Student: The target is a cytoplasmic protein from an unclassified Fibrobacter, possibly just one domain of it: MTILLYMNFDELHKLSFKNRGVLSTATQCGCFYCKRLFAPSEITEWTDDGEETALCPYCSIDSVIPNLDNTLNAELLETMNQKFF

The starting binder is a nanobody: QVQLVESGGGLVQAGGSLRLSCAASRSHLIGYTVGWYRQAPGKQRELVADIESKGETDYADSVKGRFTIARDNAKNTAYLQMNSLKPEDTAVYYCNAQRPYREGLDLWGQGTQVTVSS

Predicted starting complex, target first:
Amino acid sequence: MTILLYMNFDELHKLSFKNRGVLSTATQCGCFYCKRLFAPSEITEWTDDGEETALCPYCSIDSVIPNLDNTLNAELLETMNQKFF
Amino acid sequence: QVQLVESGGGLVQAGGSLRLSCAASRSHLIGYTVGWYRQAPGKQRELVADIESKGETDYADSVKGRFTIARDNAKNTAYLQMNSLKPEDTAVYYCNAQRPYREGLDLWGQGTQVTVSS
């Protein structure tokens, strides 16, 4: 059992900010604006001071979160989209 | 690095209109609440209007019915339509953008002067 199973949506939103480090160790991520899942290797543009925040390679919005503990899926992205957009 | 750029300020007679624009460069406004603030000489900066990512708007009492805020996410731009301008609207107007869970990391423009002559 991992602590990450209990992260709430606000904590997941925080993972969209300054997330280069977390994304470097993830094998999957997703954007909660356009709701696409993709590999972190597809990320080519970064924003923020120091370029530490990913931009979605499909919609360019800084709403990319990593898949932690296999909890990321289309349903989670849809729920986060409805909550924050 | 310049993140927000205001335009549309200037000199106008009382009763006139101006439209301010705020364009984002090297950032996207989707997901942000965009606001206009103003500061007159010797006064504190005050919120004039803001518009949430979902389109909900809020206005200062002093401008309700005269000013309209709007956004065009496709053009990465927000607008403030200012009608029925009064001399007390004279100020430097600043664009601001805020996002949840990024406290203290607001984006600010450099400001545009609006001067309303009587």

Where do they meet?

Tutor: The target's site combines helix residues, including D10, H13, K14 and F84, with loop residues such as F17, Y33, I61, D62 and F85. It offers both hydrophobic surface and acidic groups to the binder's CDR loops. Numbering is sequential along each chain, with no antibody scheme. All structures and outcomes here are model predictions, not experimental measurements.

Student: What happens with the binder edits I30M/Y32P/L105V?

Tutor: The design underperforms the start in silico. Originally, CDR1's I30 rests against target Y33, I61 and F85, binder Y32 hydrogen-bonds to target D62, and CDR3's L105 meets target F17. The variant cannot be placed reliably. Proline lacks the hydroxyl and may distort the loop, but no single edit can be blamed.

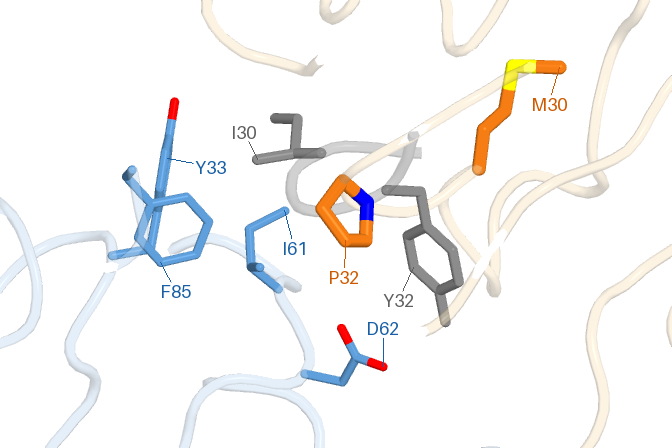
I30M/Y32P is overlaid on the earlier pose near target Y33, I61, D62 and F85, with old side chains gray, new ones orange and target residues blue. Each close-up shows one of several predicted models, with close polar atoms joined by dashes; a bond that most other predictions lack is treated as absent in the text.

Student: What about R102F in CDR3?

Tutor: It is predicted to be damaging. Binder R102 lies against target F17, forms a salt bridge with target D62 and hydrogen-bonds to that residue's backbone. With phenylalanine, the binding geometry is uncertain. A ring might suit F17, but it cannot replace either polar interaction, which probably explains the loss.

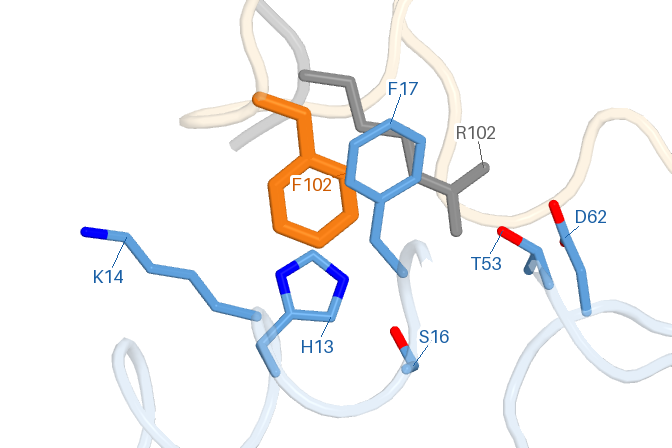
R102F is shown with target S16, F17 and D62.

Student: And I30V in CDR1?

Tutor: That is predicted to be tolerated, with no clear change. Valine is one carbon smaller but still branched and hydrophobic, and it reaches the same target residues, Y33, I61 and F85. The start remains the current lead.

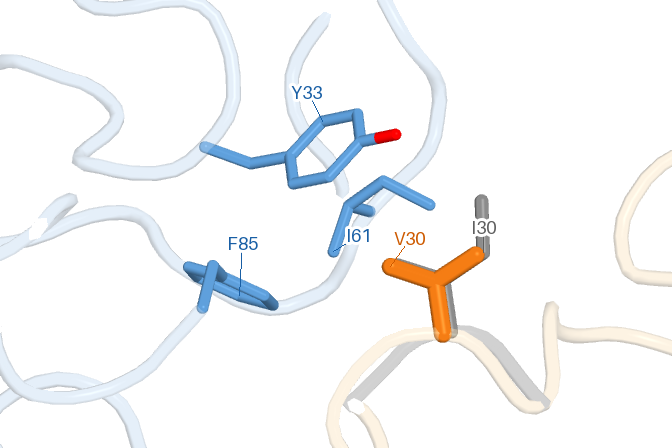
I30V appears beside target Y33, I61 and F85.

Student: How does Y32W/Y101W/R102K fare?

Tutor: It gives a predicted loss. In the current lead, CDR3's Y101 hydrogen-bonds to target D10 and nestles among D10, H13, K14 and F84, while binder Y32 and R102 both engage target D62. The variant has no dependable placement. Tryptophan is bulkier and lacks the hydroxyl, and lysine has fewer ways to donate hydrogen bonds than arginine, so any of these seemingly mild edits could matter.

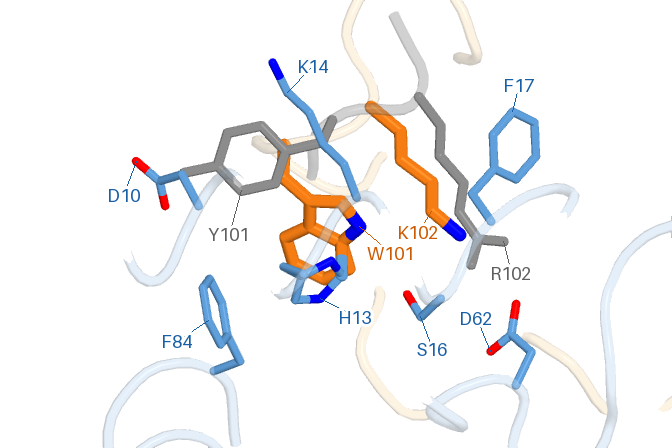
Y101W/R102K is drawn with target D10, H13, F17, D62 and F84.

Student: What comes of S53P/G55N/E103G?

Tutor: The design is about neutral in silico, and is not kept. In CDR2, position 53 trades a faint contact with target F85 for one with F84, and position 55 has no lasting contact either way. In CDR3, G103 now grazes target F17, while binder L105 loses its contact there.

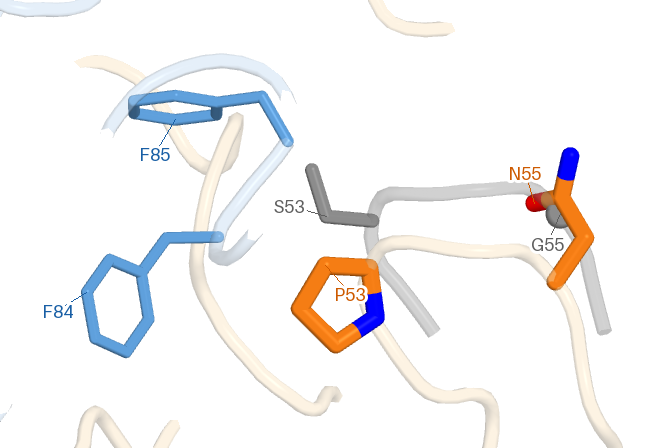
S53P/G55N is shown near target F84 and F85.

Student: And S53Y alone?

Tutor: It is predicted to bind more tightly. The small serine only brushes target F85, whereas tyrosine settles against target F84. Its ring plausibly covers hydrophobic surface that serine cannot reach. This design becomes the current lead.

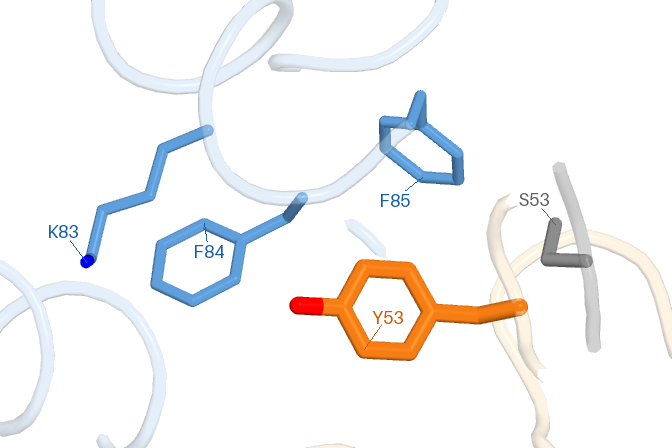
S53Y appears with target K83, F84 and F85.

Student: What does Y101E do?

Tutor: It underperforms the current lead in silico. Binder Y101 contacts target D10 and F84 in that lead. Glutamate touches target H13 and F84, but brings its negative charge close to D10, so repulsion is a likely cost. Binder Y53 also shifts from target F84 to F85.

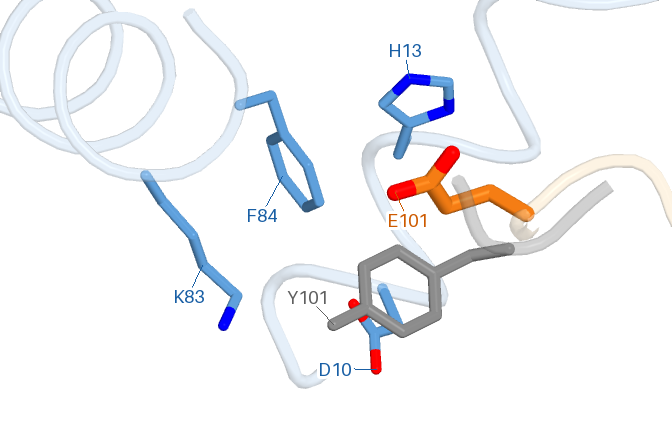
Y101E is drawn among target D10, H13, K83 and F84.

Student: How about G31Q in CDR1?

Tutor: This design is predicted to bind more weakly. Binder G31 only skims target F85, and with glutamine the complex is too uncertain to read contacts from. There may be little room for a side chain, or the loop may need a backbone shape that glycine adopts easily.

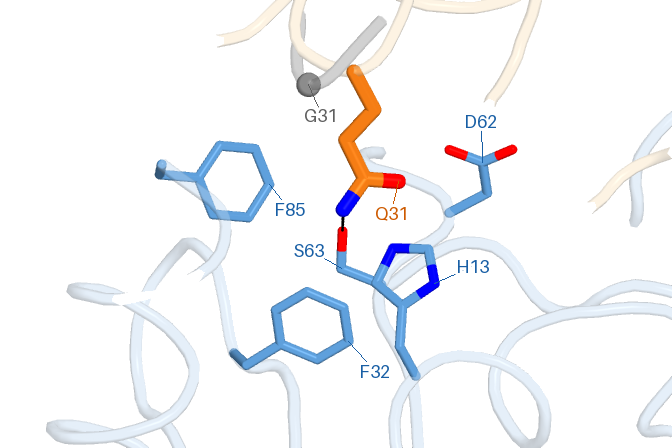
G31Q is shown near target H13, D62, S63 and F85.

Student: What follows from D106N in CDR3?

Tutor: A predicted gain, so it joins S53Y in the current lead. Neither residue at 106 has a stable target contact, though binder K54 gains a hydrogen bond to the backbone of target K83. Removing a negative charge might help near an acidic site, but the contacts show no direct cause.

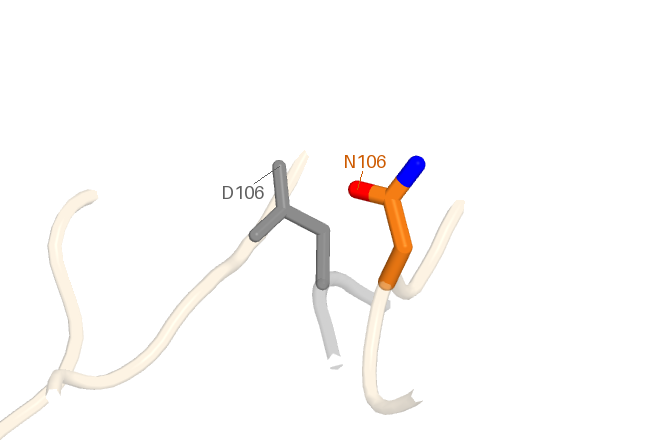
D106N is shown with no target residue close enough to draw.

Student: And I30M/G31Y/Y32K?

Tutor: That brings a large predicted loss. It alters binder I30 at the target's Y33, I61 and F85 patch, G31 at the edge of target F84 and F85, and Y32, the hydrogen-bond partner of target D62. No trustworthy arrangement emerges. Crowding at 31 would fit the G31Q result, although the edits are not separated here.

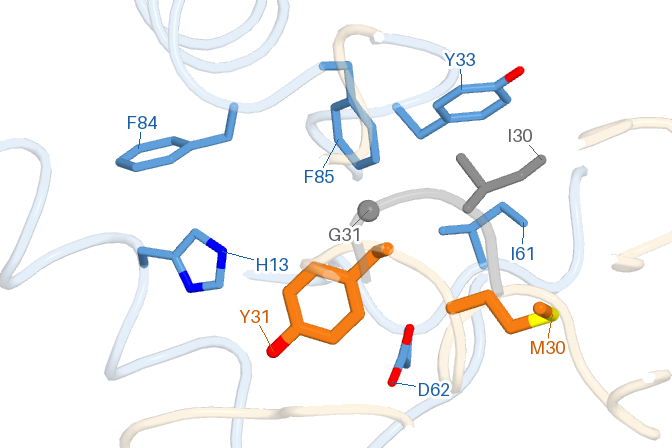
I30M/G31Y is overlaid on the earlier pose beside target Y33, I61, F84 and F85.

Student: What about I30V/G55N/Q98G?

Tutor: It outperforms the current lead in silico, and all three edits carry forward. Binder V30 keeps the contacts with target Y33, I61 and F85. Positions 55 in CDR2 and 98 in CDR3 have no persistent target contact before or after. The contacts leave this gain unexplained, and I30V alone is neutral in the starting design.

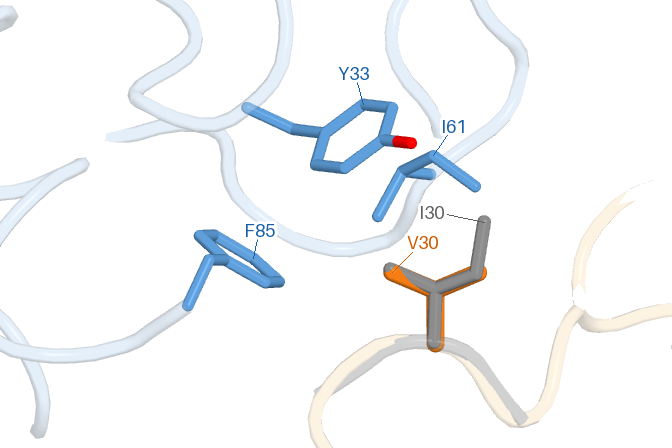
I30V is drawn against target Y33, I61 and F85.

Student: How does H28F/R102K do?

Tutor: It is predicted to be severely damaging. CDR1's H28 sits against target S60 and I61. Binder R102 hydrogen-bonds to target S16 and the backbones of S16 and D62, besides its salt bridge to D62 and contact with F17. The variant's position is unresolved. Lysine keeps the charge but probably cannot reproduce that network, though H28F may contribute too.

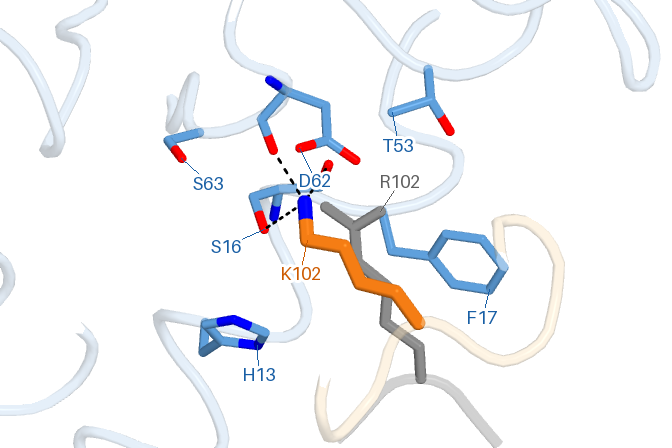
R102K appears with target S16, F17 and D62.

Student: And Y53M?

Tutor: The design is predicted to bind much more weakly. Methionine makes only glancing contact with target F84, where tyrosine sits snugly, and binder Y32 loses its packing against target D62. A flexible hydrophobic chain seems a poor substitute for the broad, flat ring.

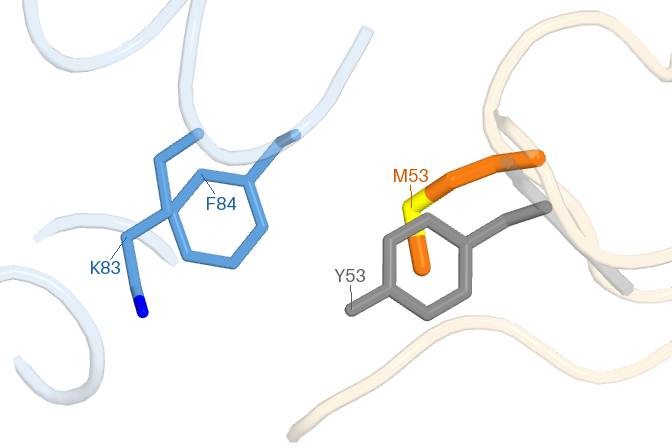
Y53M is shown beside target K83 and F84.

Student: What happens with G31Y/Y53F?

Tutor: It underperforms badly in silico. In the current lead, G31 lightly touches target F84 and F85, and Y53 leans on F84. The new contacts cannot be assigned with confidence. Since phenylalanine keeps the ring, bulk at 31 is a reasonable suspect, but a role for the lost hydroxyl cannot be excluded.

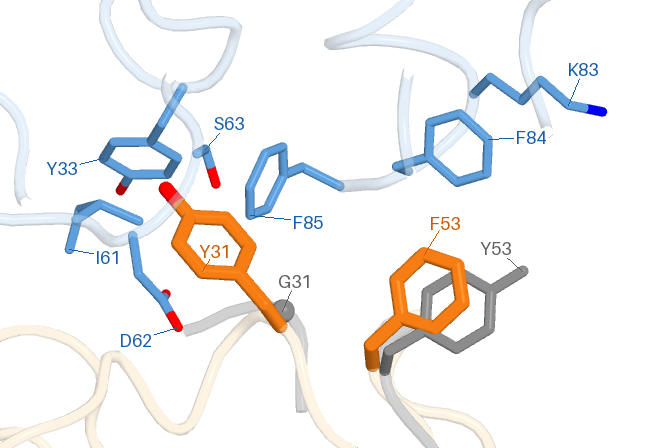
G31Y/Y53F is overlaid on the earlier pose near target D62, K83, F84 and F85.

Student: What about Y32T/L105A?

Tutor: The pair is predicted to be advantageous and enters the current lead. Binder T32 gives up tyrosine's hydrogen bond and packing with target D62, while A105 still reaches target F17. Binder K54 gains contacts with target K83 and F84. Binder R99 now rests against target D62, but loses its hydrogen bond to that backbone and its contact with target H13, and binder Q1 leaves target D49. Smaller side chains may let the loops settle differently, though neither edit can take the credit alone.

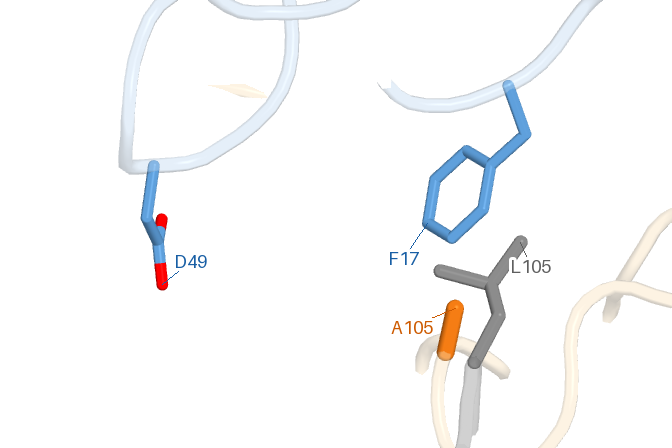
L105A is drawn with target F17 and D49.

Student: And G31K/Y101R/R102L?

Tutor: The predicted loss is large. The edits put a long side chain at 31, near target F84 and F85, remove the tyrosine spanning target D10, H13, K14 and F84, and replace the arginine bonded to target S16 and D62 with a nonpolar residue. No reliable complex is predicted. Any attraction between binder R101 and target D10 apparently fails to compensate.

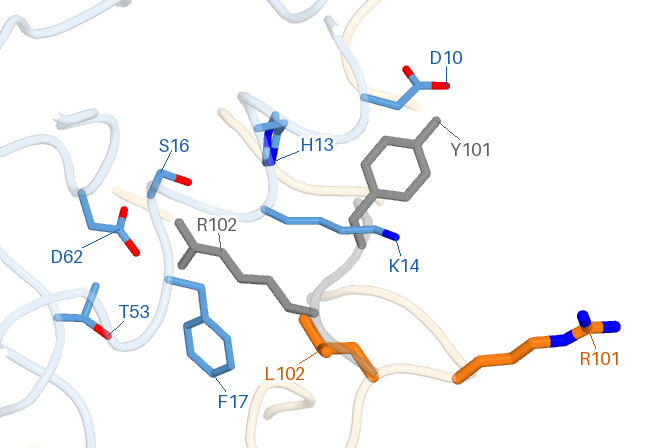
Y101R/R102L is overlaid on the earlier pose among target D10, H13, S16, F17 and D62.

Student: What does Y53G do?

Tutor: It is predicted to bind far more weakly. Glycine loses the contact with target F84. Neighboring binder K54 also loses its contacts with target K83 and F84 and its hydrogen bond to the backbone of target Q82. This suggests that the tyrosine helps hold this stretch of CDR2 against the target.

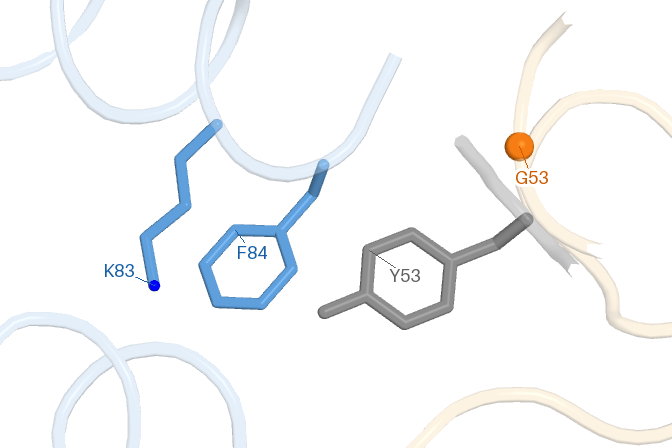
Y53G appears beside target K83 and F84.

Student: Which design is best overall?

Tutor: The one carrying I30V/Y32T/S53Y/G55N/Q98G/L105A/D106N. It far outperforms the start in silico, and its interface is confidently predicted. Its sequence is: QVQLVESGGGLVQAGGSLRLSCAASRSHLVGTTVGWYRQAPGKQRELVADIEYKNETDYADSVKGRFTIARDNAKNTAYLQMNSLKPEDTAVYYCNAGRPYREGANLWGQGTQVTVSS

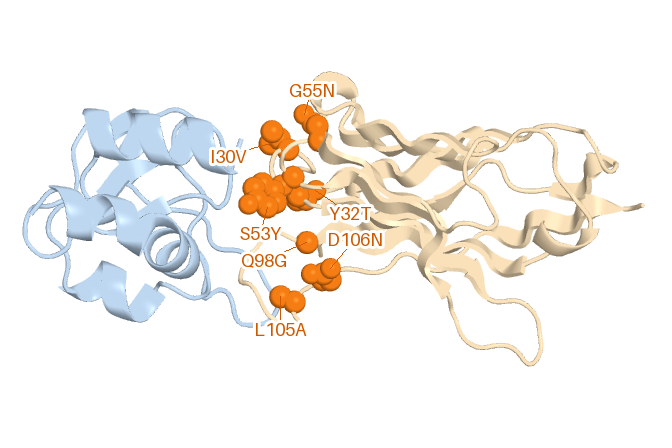
The whole final complex shows the target in pale blue and the binder in pale orange, with side chains that differ from the start as orange spheres.

Student: So what does this target want from a binder?

Tutor: In CDR3, the predictions favor arginine at 102, bonding to target S16 and D62 while lying against F17, and tyrosine at 101, hydrogen-bonding to target D10 and contacting H13, K14 and F84. Binder R99 adds a salt bridge to target D62, and the backbone of binder P100 hydrogen-bonds to target H13, though neither position is varied.

In CDR2, they favor tyrosine at 53 against target F84, with binder K54 alongside at target Q82, K83 and F84. In CDR1, a branched hydrophobic residue at 30 suits target Y33 and F85, while binder H28 meets target I61. Threonine at 32 and alanine at 105 are favored as a pair, so not every starting hydrogen bond needs preserving.

The predictions argue against an acidic residue at binder position 101, phenylalanine at 102, and methionine or glycine in place of Y53. Every design that replaces binder G31, Y101 or R102 underperforms in silico, often alongside other edits, so the favored course is to keep those three.